Biochemist: The binder covers a patch of helices and adjoining loops on the EH domain of mouse epidermal growth factor receptor substrate 15, where hydrophobic side chains lie beside several acidic ones.

The target sequence is DKAKYDAIFDSLSPVDGFLSGDKVKPVLLNSKLPVEILGRVWELSDIDHDGKLDRDEFAVAMFLVYCALEKEPVPMSLPPALVPPSKRK

The starting design, an 81-residue minibinder, is SNSSEAAALSSAEQRRAERRFERWLDANINLIFSLAEETGGSPAAVRRFISRLESRARRRGMRHVFRRVLRRVLRRHARRS

In silico complex, binder last:
């Protein structure tokens, strides 16, 4: 649910609409997922490749975390269906 | 002359591409080391992640950028111990 992810995003005090890795890290750590999985989640979610996550990228990260918690495989590359409309250029 | 102009533009474009890639690498490598420190994560898992980043750098002709960033991040984390 995007609205749930947006609420978490806002709670992490974004700067200019972005969350740094330091601000996203506690959420990732709270999942208890293995470090390899968390690294891939971050790598896949940083679509703009700028080292920080905007609101839409954070929602992708959260979606991937919940998929992994439900034992679904985290993909090797981001499927087109998961790319937010704002990033499809 | 065409070759000289293309080489000059390529150098400027290459430097910009390297700086973007450097920032991305720094973020990813720093994050994986930080996560590993917090979780007690497997050194093998960290090495596999870092190896993927190195492979990406090699394919882009930017292995020197990867080496520079990795060395910098390793020094940064070594100072914490």
């Amino acid at each position: 649910d995007k609205a749930k992810y947006d609420a978490i995003f806002d709670s992490l005090s974004p700067v200019d609409g972005f969350l740094s890795g330091d601000k996203v890290k506690p959420v990732l750590l709270n999942s208890k997922l293995p470090v390899e999985i968390l690294g891939r989640v971050w790598e896949l979610s940083d679509i703009d490749h700028d080292g920080k996550l905007d609101r839409d990228e954070f929602a992708v990260a959260m979606f991937l975390v919940y998929c992994a918690l439900e034992k679904e495989p985290v993909p090797m590359s981001l499927p087109p269906a998961l790319v937010p409309p704002s990033k499809r250029k | 002359s065409n070759s000289s102009e293309a080489a000059a533009l390529s150098s400027a474009e290459q430097r910009r591409a390297e700086r973007r890639f450097e920032r991305w690498l720094d973020a990813n490598i720093n994050l994986i080391f930080s996560l590993a420190e917090e979780t007690g994560g497997s050194p093998a898992a960290v090495r596999r992640f870092i190896s993927r980043l190195e492979s990406r750098a090699r394919r882009r002709g930017m292995r020197h950028v990867f080496r520079r960033v990795l060395r910098r991040v390793l020094r940064r984390h070594a100072r914490r111990s």

Structural biologist: All the structures and binding effects we discuss are predicted by computation, and none is an experimental measurement. Each candidate is compared with its parent, the best design so far.

Biochemist: What does S34Y+L35E+E38N do in binder helix 2?

Structural biologist: It greatly underperforms in silico. In the parent, S34 hydrogen-bonds to target K25, L35 rests against target K25, L29 and L38, and E38 touches target L29. The candidate cannot be placed reliably. Putting a charge into the hydrophobic site of L35 is a plausible cause, though it isn't isolated.

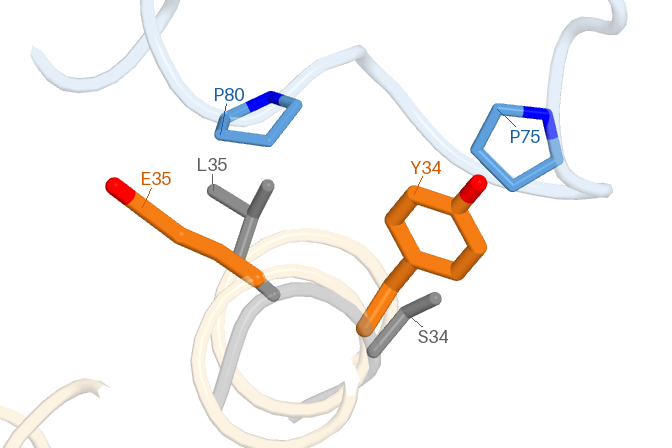
L35E and S34Y near target P75 and P80, with the old binder overlaid on the new pose, old side chains gray, new ones orange and target residues blue. Only one of the repeated predictions is pictured each time, with dashes for its possible hydrogen bonds; the text follows the consensus of the predictions, so the two can differ.

Biochemist: And M62L, in helix 4?

Structural biologist: It is computed to be neutral, so the parent stays. Neither side chain makes lasting contact with the target.

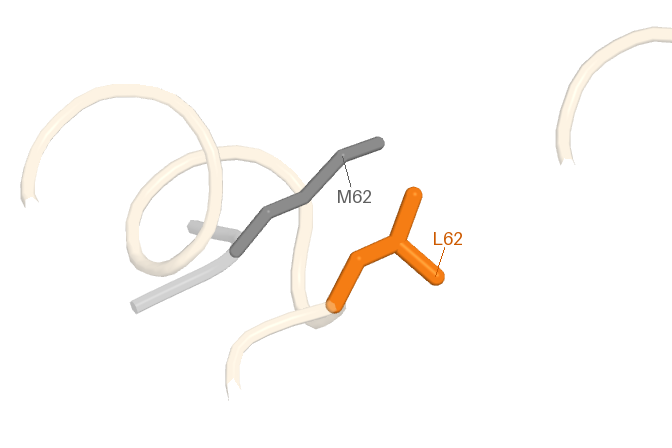
M62L, with no target residue close enough to draw.

Biochemist: What about N28T, in helix 2?

Structural biologist: That outperforms in silico and becomes the parent. N28 only grazes target W42 and E43, whereas threonine both hydrogen-bonds to W42 and packs against it. Its hydroxyl and methyl groups seem well matched to an indole, which offers a polar NH and a hydrophobic face.

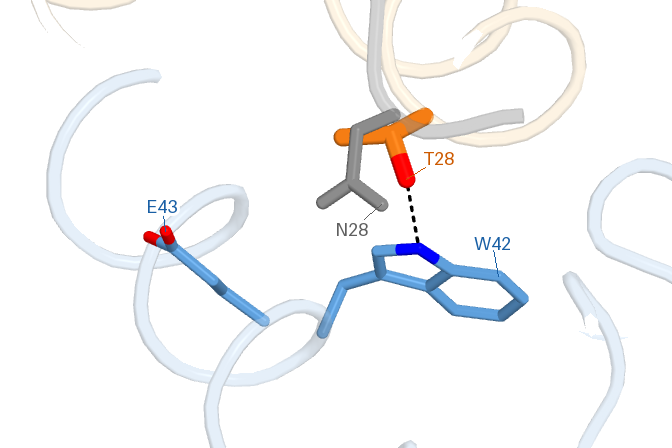
N28T beside target W42 and E43.

Biochemist: How does S3N+N30D+I32Y fare?

Structural biologist: It is computed to be unfavorable. Y32 adds contact with target V35, but D30 brings a negative charge near target D22, binder R48 and R56 lose their salt bridges, and binder F49 leaves target G39. Position 3 makes no stable contact. Repulsion or crowding could be responsible.

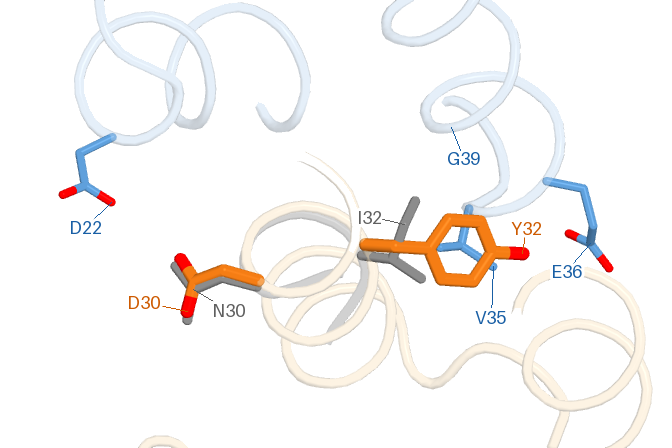
I32Y and N30D with target D22, V35, E36 and G39.

Biochemist: And W24Y alone?

Structural biologist: It ties with the parent in silico and isn't kept. This helix 2 tryptophan touches target E43 and H49 and hydrogen-bonds to target D46. Tyrosine retains only H49, so the other contacts appear dispensable.

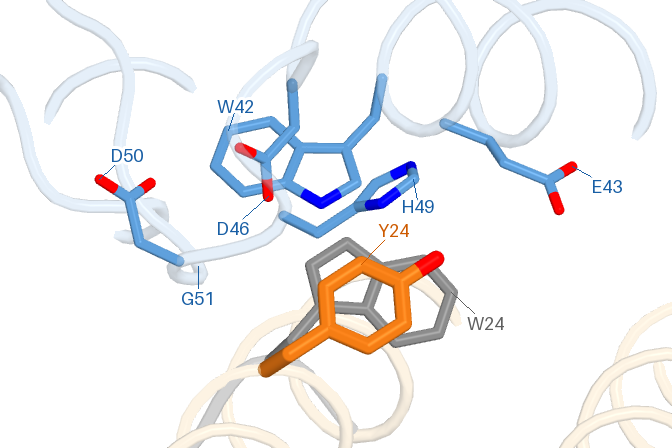
W24Y with target E43, D46 and H49.

Biochemist: What happens with L31Y+E38I+G41Y?

Structural biologist: It is computed to be strongly unfavorable, with no dependable binding mode. The parent's L31 sits against target K25 and W42, E38 meets target L29, and loop residue G41 skims target V35. Tyrosines may be too bulky here, but the effects can't be separated.

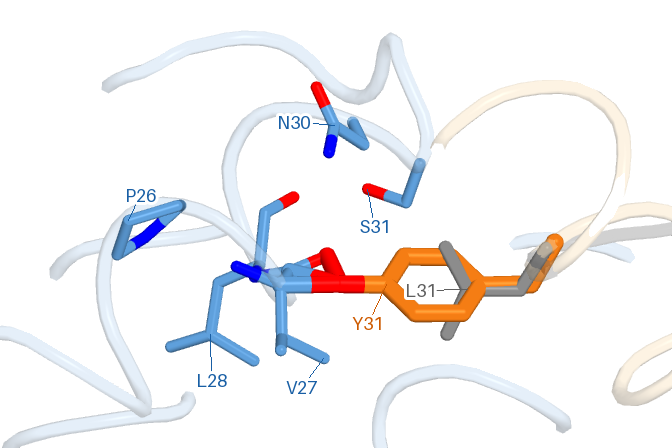
L31Y, with the old binder overlaid on the new pose, near target P26, V27, L28, N30 and S31.

Biochemist: What about R20K+S34D+T39L, along helix 2?

Structural biologist: It slightly outperforms in silico, and all three carry forward. K20 keeps the hydrogen bond to the backbone of target D48 and adds packing against target H49 and D50. D34 forms a salt bridge with target K25, despite lying near target D22. L39 settles against target L29 and V35, which threonine hardly reaches. Any of these could contribute.

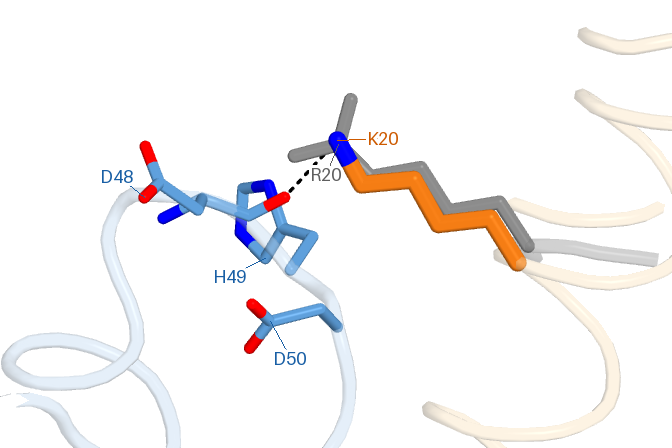
R20K beside target D48, H49 and D50.

Biochemist: And A17L+E22D+W24Y?

Structural biologist: The computed result is essentially unchanged, so the parent stands. Positions 17 and 22 have no regular target partner. Y24 again keeps only target H49, giving up the hydrogen bond to target D46.

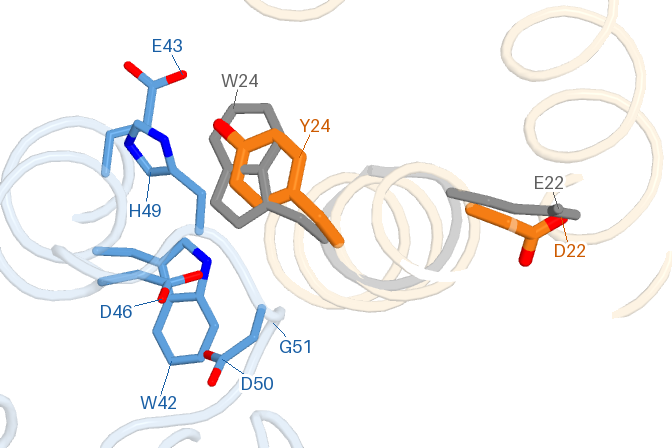
W24Y and E22D, with target residues including D46, H49 and G51.

Biochemist: In helix 3, what does P43R+F49R+S55E do?

Structural biologist: It underperforms in silico. Only position 49 engages the target, where phenylalanine covers G39 and E43. Arginine forms salt bridges with target E36 and E43 but approaches the positive target R40, while binder R52 switches from E43 to E36. Repulsion and competition may offset the new ion pairs.

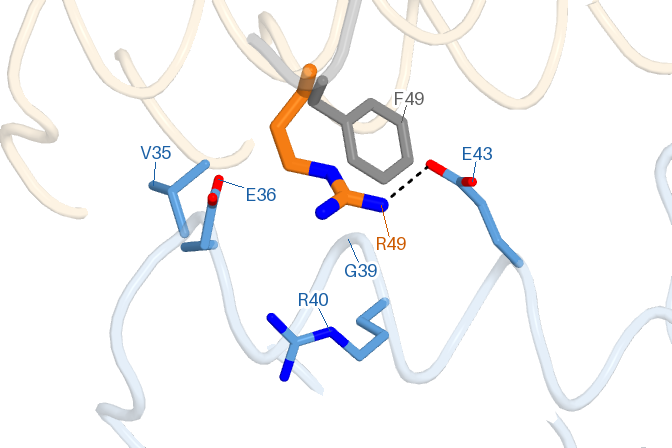
F49R with target E36, G39, R40 and E43.

Biochemist: And S51A, in the same helix?

Structural biologist: It matches the parent in silico and is left behind. Neither residue holds a contact with the target.

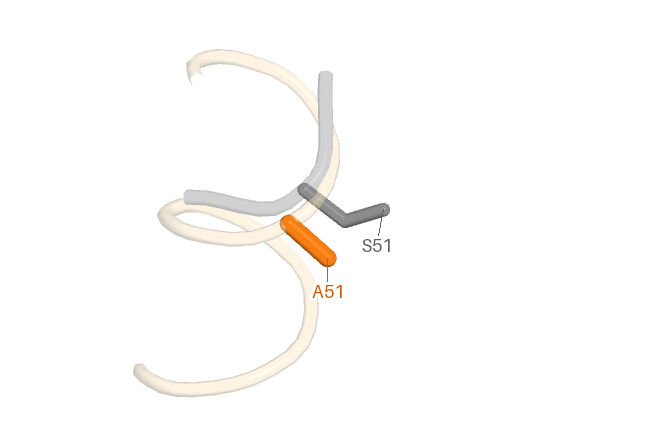
S51A, with no target residue near enough to show.

Biochemist: How about D26E+I32Y+F49A?

Structural biologist: This is computed to be favorable and becomes the parent. Where I32 simply touches target G39, Y32 also packs against target E43 and hydrogen-bonds to it and to the backbone of target R40. E26 and A49 make no persistent contact. Since I32Y earlier appears in a losing candidate that retains F49, I infer that removing the phenyl ring makes room for tyrosine.

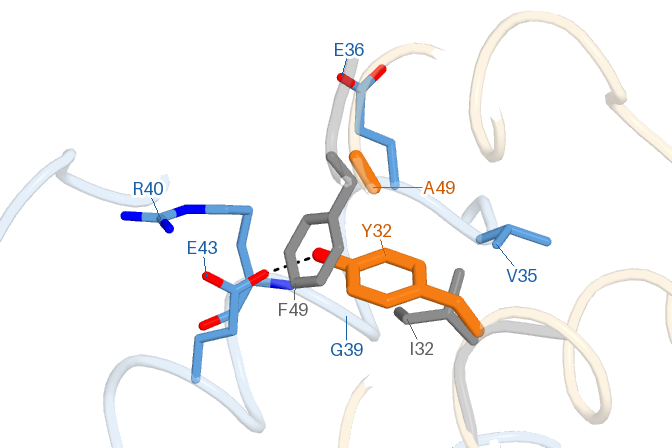
I32Y and F49A with target G39, R40 and E43.

Biochemist: What comes of W24S+Y32R+V46P?

Structural biologist: It underperforms by a wide margin in silico. S24 loses packing against target E43 and D46. R32 gains salt bridges to target E36 and E43 but lacks tyrosine's packing against E43 and its bond to target R40. Proline may also distort binder helix 3, so the cause is uncertain.

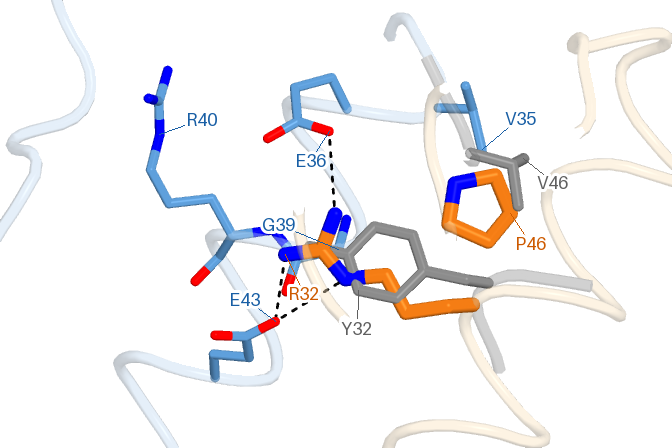
Y32R and V46P with target V35, E36, G39 and E43.

Biochemist: And Y32T by itself?

Structural biologist: It is computed to be highly unfavorable. Threonine merely brushes target V35, losing the contacts with target G39, R40 and E43. This isolates Y32 as important in this parent, probably because its ring spans the gap and delivers a hydroxyl to the target helix.

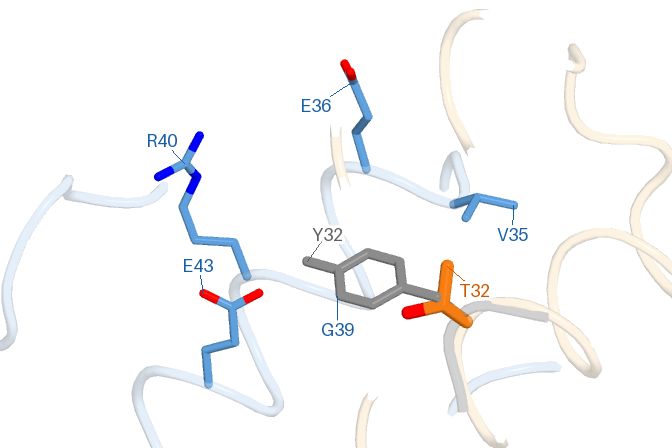
Y32T with target V35, G39, R40 and E43.

Biochemist: What about A17E+W24Y+S55E?

Structural biologist: It narrowly outperforms in silico, so all three are kept. Y24 lies against target D46, H49 and D50, and binder R56 regains its salt bridge with target E43. E17 and E55 have no consistent target partners, and W24Y alone is neutral in an earlier parent, so the contacts don't clearly explain the gain.

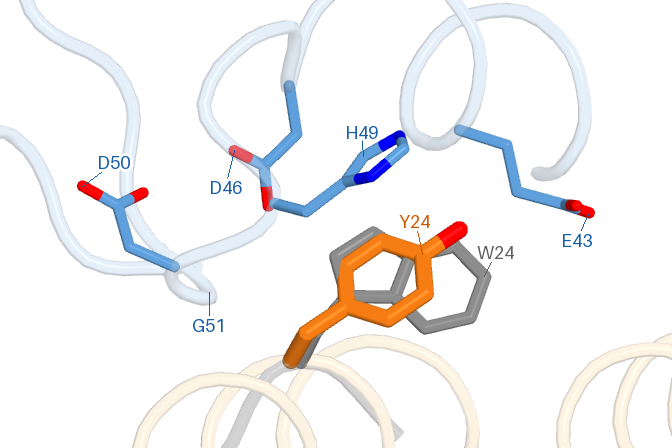
W24Y beside target D46, H49 and D50.

Biochemist: How does A45R+R48N+R56K do in helix 3?

Structural biologist: It probably underperforms in silico and isn't adopted. R45 gains a salt bridge to target E36, but N48 loses one to that residue and K56 loses one to target E43. The new pairing may not repay those losses.

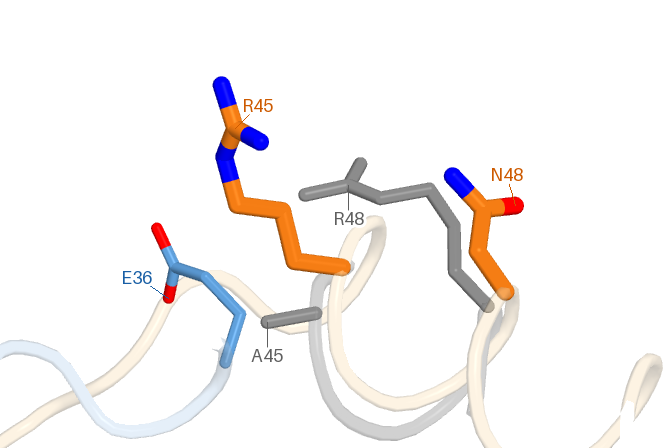
A45R and R48N beside target E36.

Biochemist: And Y24K+E38D+S42I?

Structural biologist: The computed effect is very unfavorable, and no trustworthy placement emerges. The substitutions remove the ring lying against target D46, H49 and D50, shorten the side chain touching target L29, and alter a binder loop. E38 changes in every candidate that can't be placed, which is suggestive, but it never changes alone.

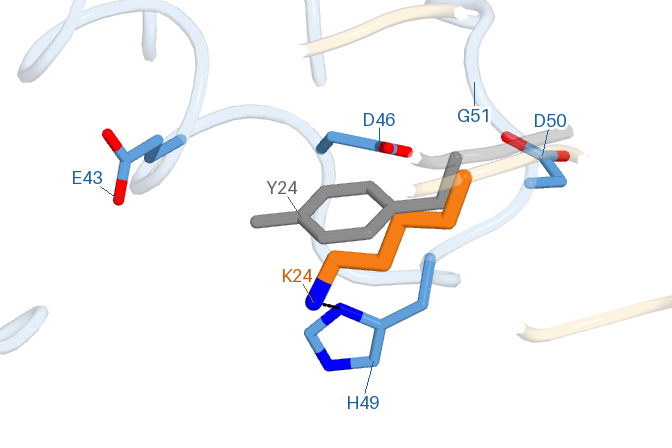
Y24K with target D46, H49 and D50.

Biochemist: What does N2P+Y24A+L53I give?

Structural biologist: A draw in silico, leaving the parent in place. A24 still touches target H49 and D50, position 2 has no stable contact, and either residue at 53 scarcely reaches target E43. An aromatic ring at 24 seems optional.

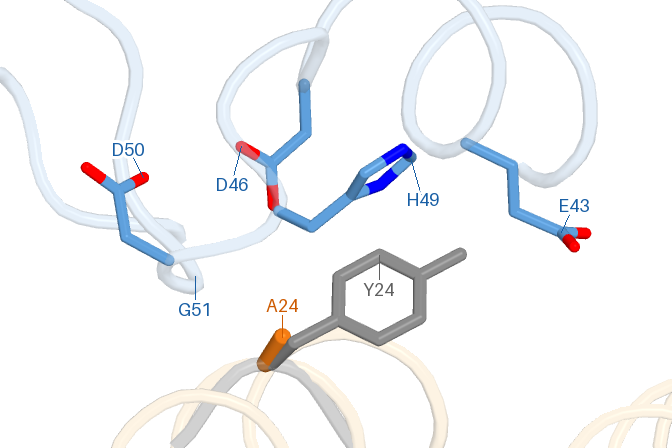
Y24A with target D46, H49 and D50.

Biochemist: And E5S+K20R+Y24W?

Structural biologist: That underperforms in silico. R20 keeps its bond to the backbone of target D48 but loses target H49, while W24 trades target D50 for E43. Position 5 remains unengaged. Binder Y32 loses its bond to target R40, and binder R56 its salt bridge, so the cost may be indirect.

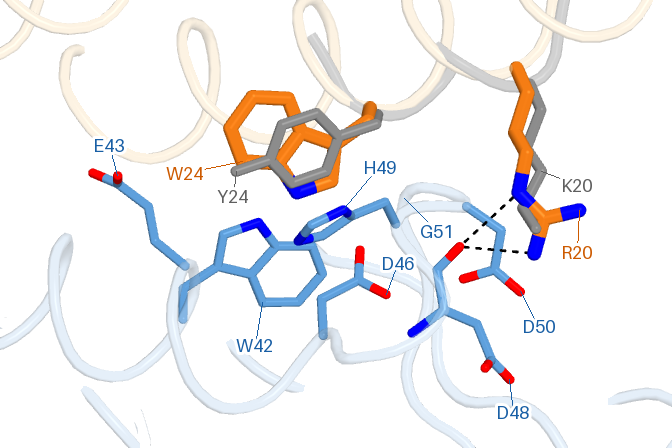
Y24W and K20R with target E43, D46, D48, H49 and D50.

Biochemist: What about S3N+T28S+S42D?

Structural biologist: It is computed to be slightly unfavorable. S28 preserves the hydrogen bond to target W42 but loses packing against target W42 and E43. Binder N3 has no lasting contact, and binder D42 only skims target V35. Threonine's methyl group may matter, although contacts shift elsewhere too.

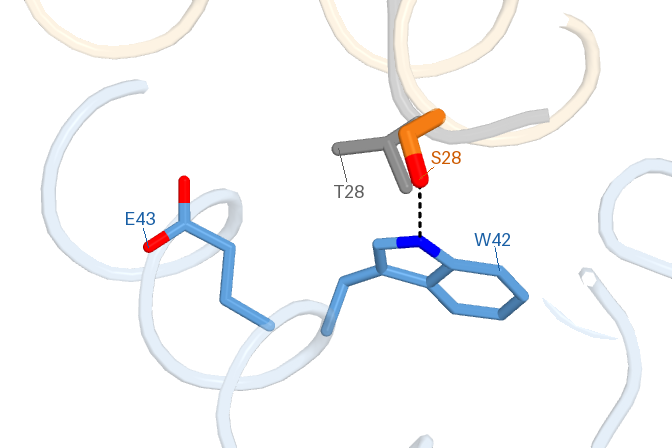
T28S beside target W42 and E43.

Biochemist: Which design is best overall?

Structural biologist: The one carrying A17E+R20K+W24Y+D26E+N28T+I32Y+S34D+T39L+F49A+S55E. It far outperforms the starting design in silico, and its interface is predicted with moderate confidence.

Its sequence is SNSSEAAALSSAEQRREERKFERYLEATINLYFDLAEELGGSPAAVRRAISRLEERARRRGMRHVFRRVLRRVLRRHARRS

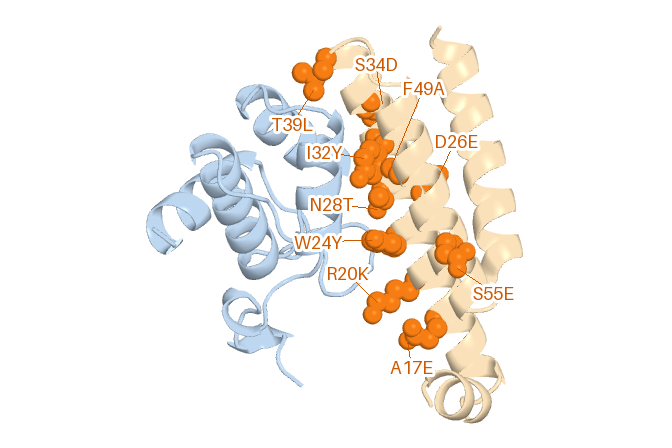
The final complex, with the target pale blue, the binder pale orange and side chains that differ from the start as orange spheres.

Biochemist: So what does this target want from a binder?

Structural biologist: The predictions favor a helix 2 that combines close packing with hydrogen bonds. The clearest cases are threonine at 28, against target W42, and tyrosine at 32, across target G39, R40 and E43, apparently helped by a small residue at binder position 49. Leucines at 31, 35 and 39 cover the hydrophobic patch formed by target L28, L29, V35, L38 and W42.

Around that core, with less direct evidence, they favor lysine at 20 by the target's D48 loop, aspartate at 34 facing target K25, and helix 3 arginines at 48, 52 and 56 pairing with target E36 and E43. Binder position 24 tolerates tryptophan, tyrosine or alanine.

They argue most directly against shrinking binder Y32 to threonine. The combined substitutions also suggest avoiding charge at binder positions 32, 35 and 49, extra bulk at 31, an acid at 30, proline within helix 3 and replacement of E38. On this surface, extra salt bridges alone don't ensure better predicted binding.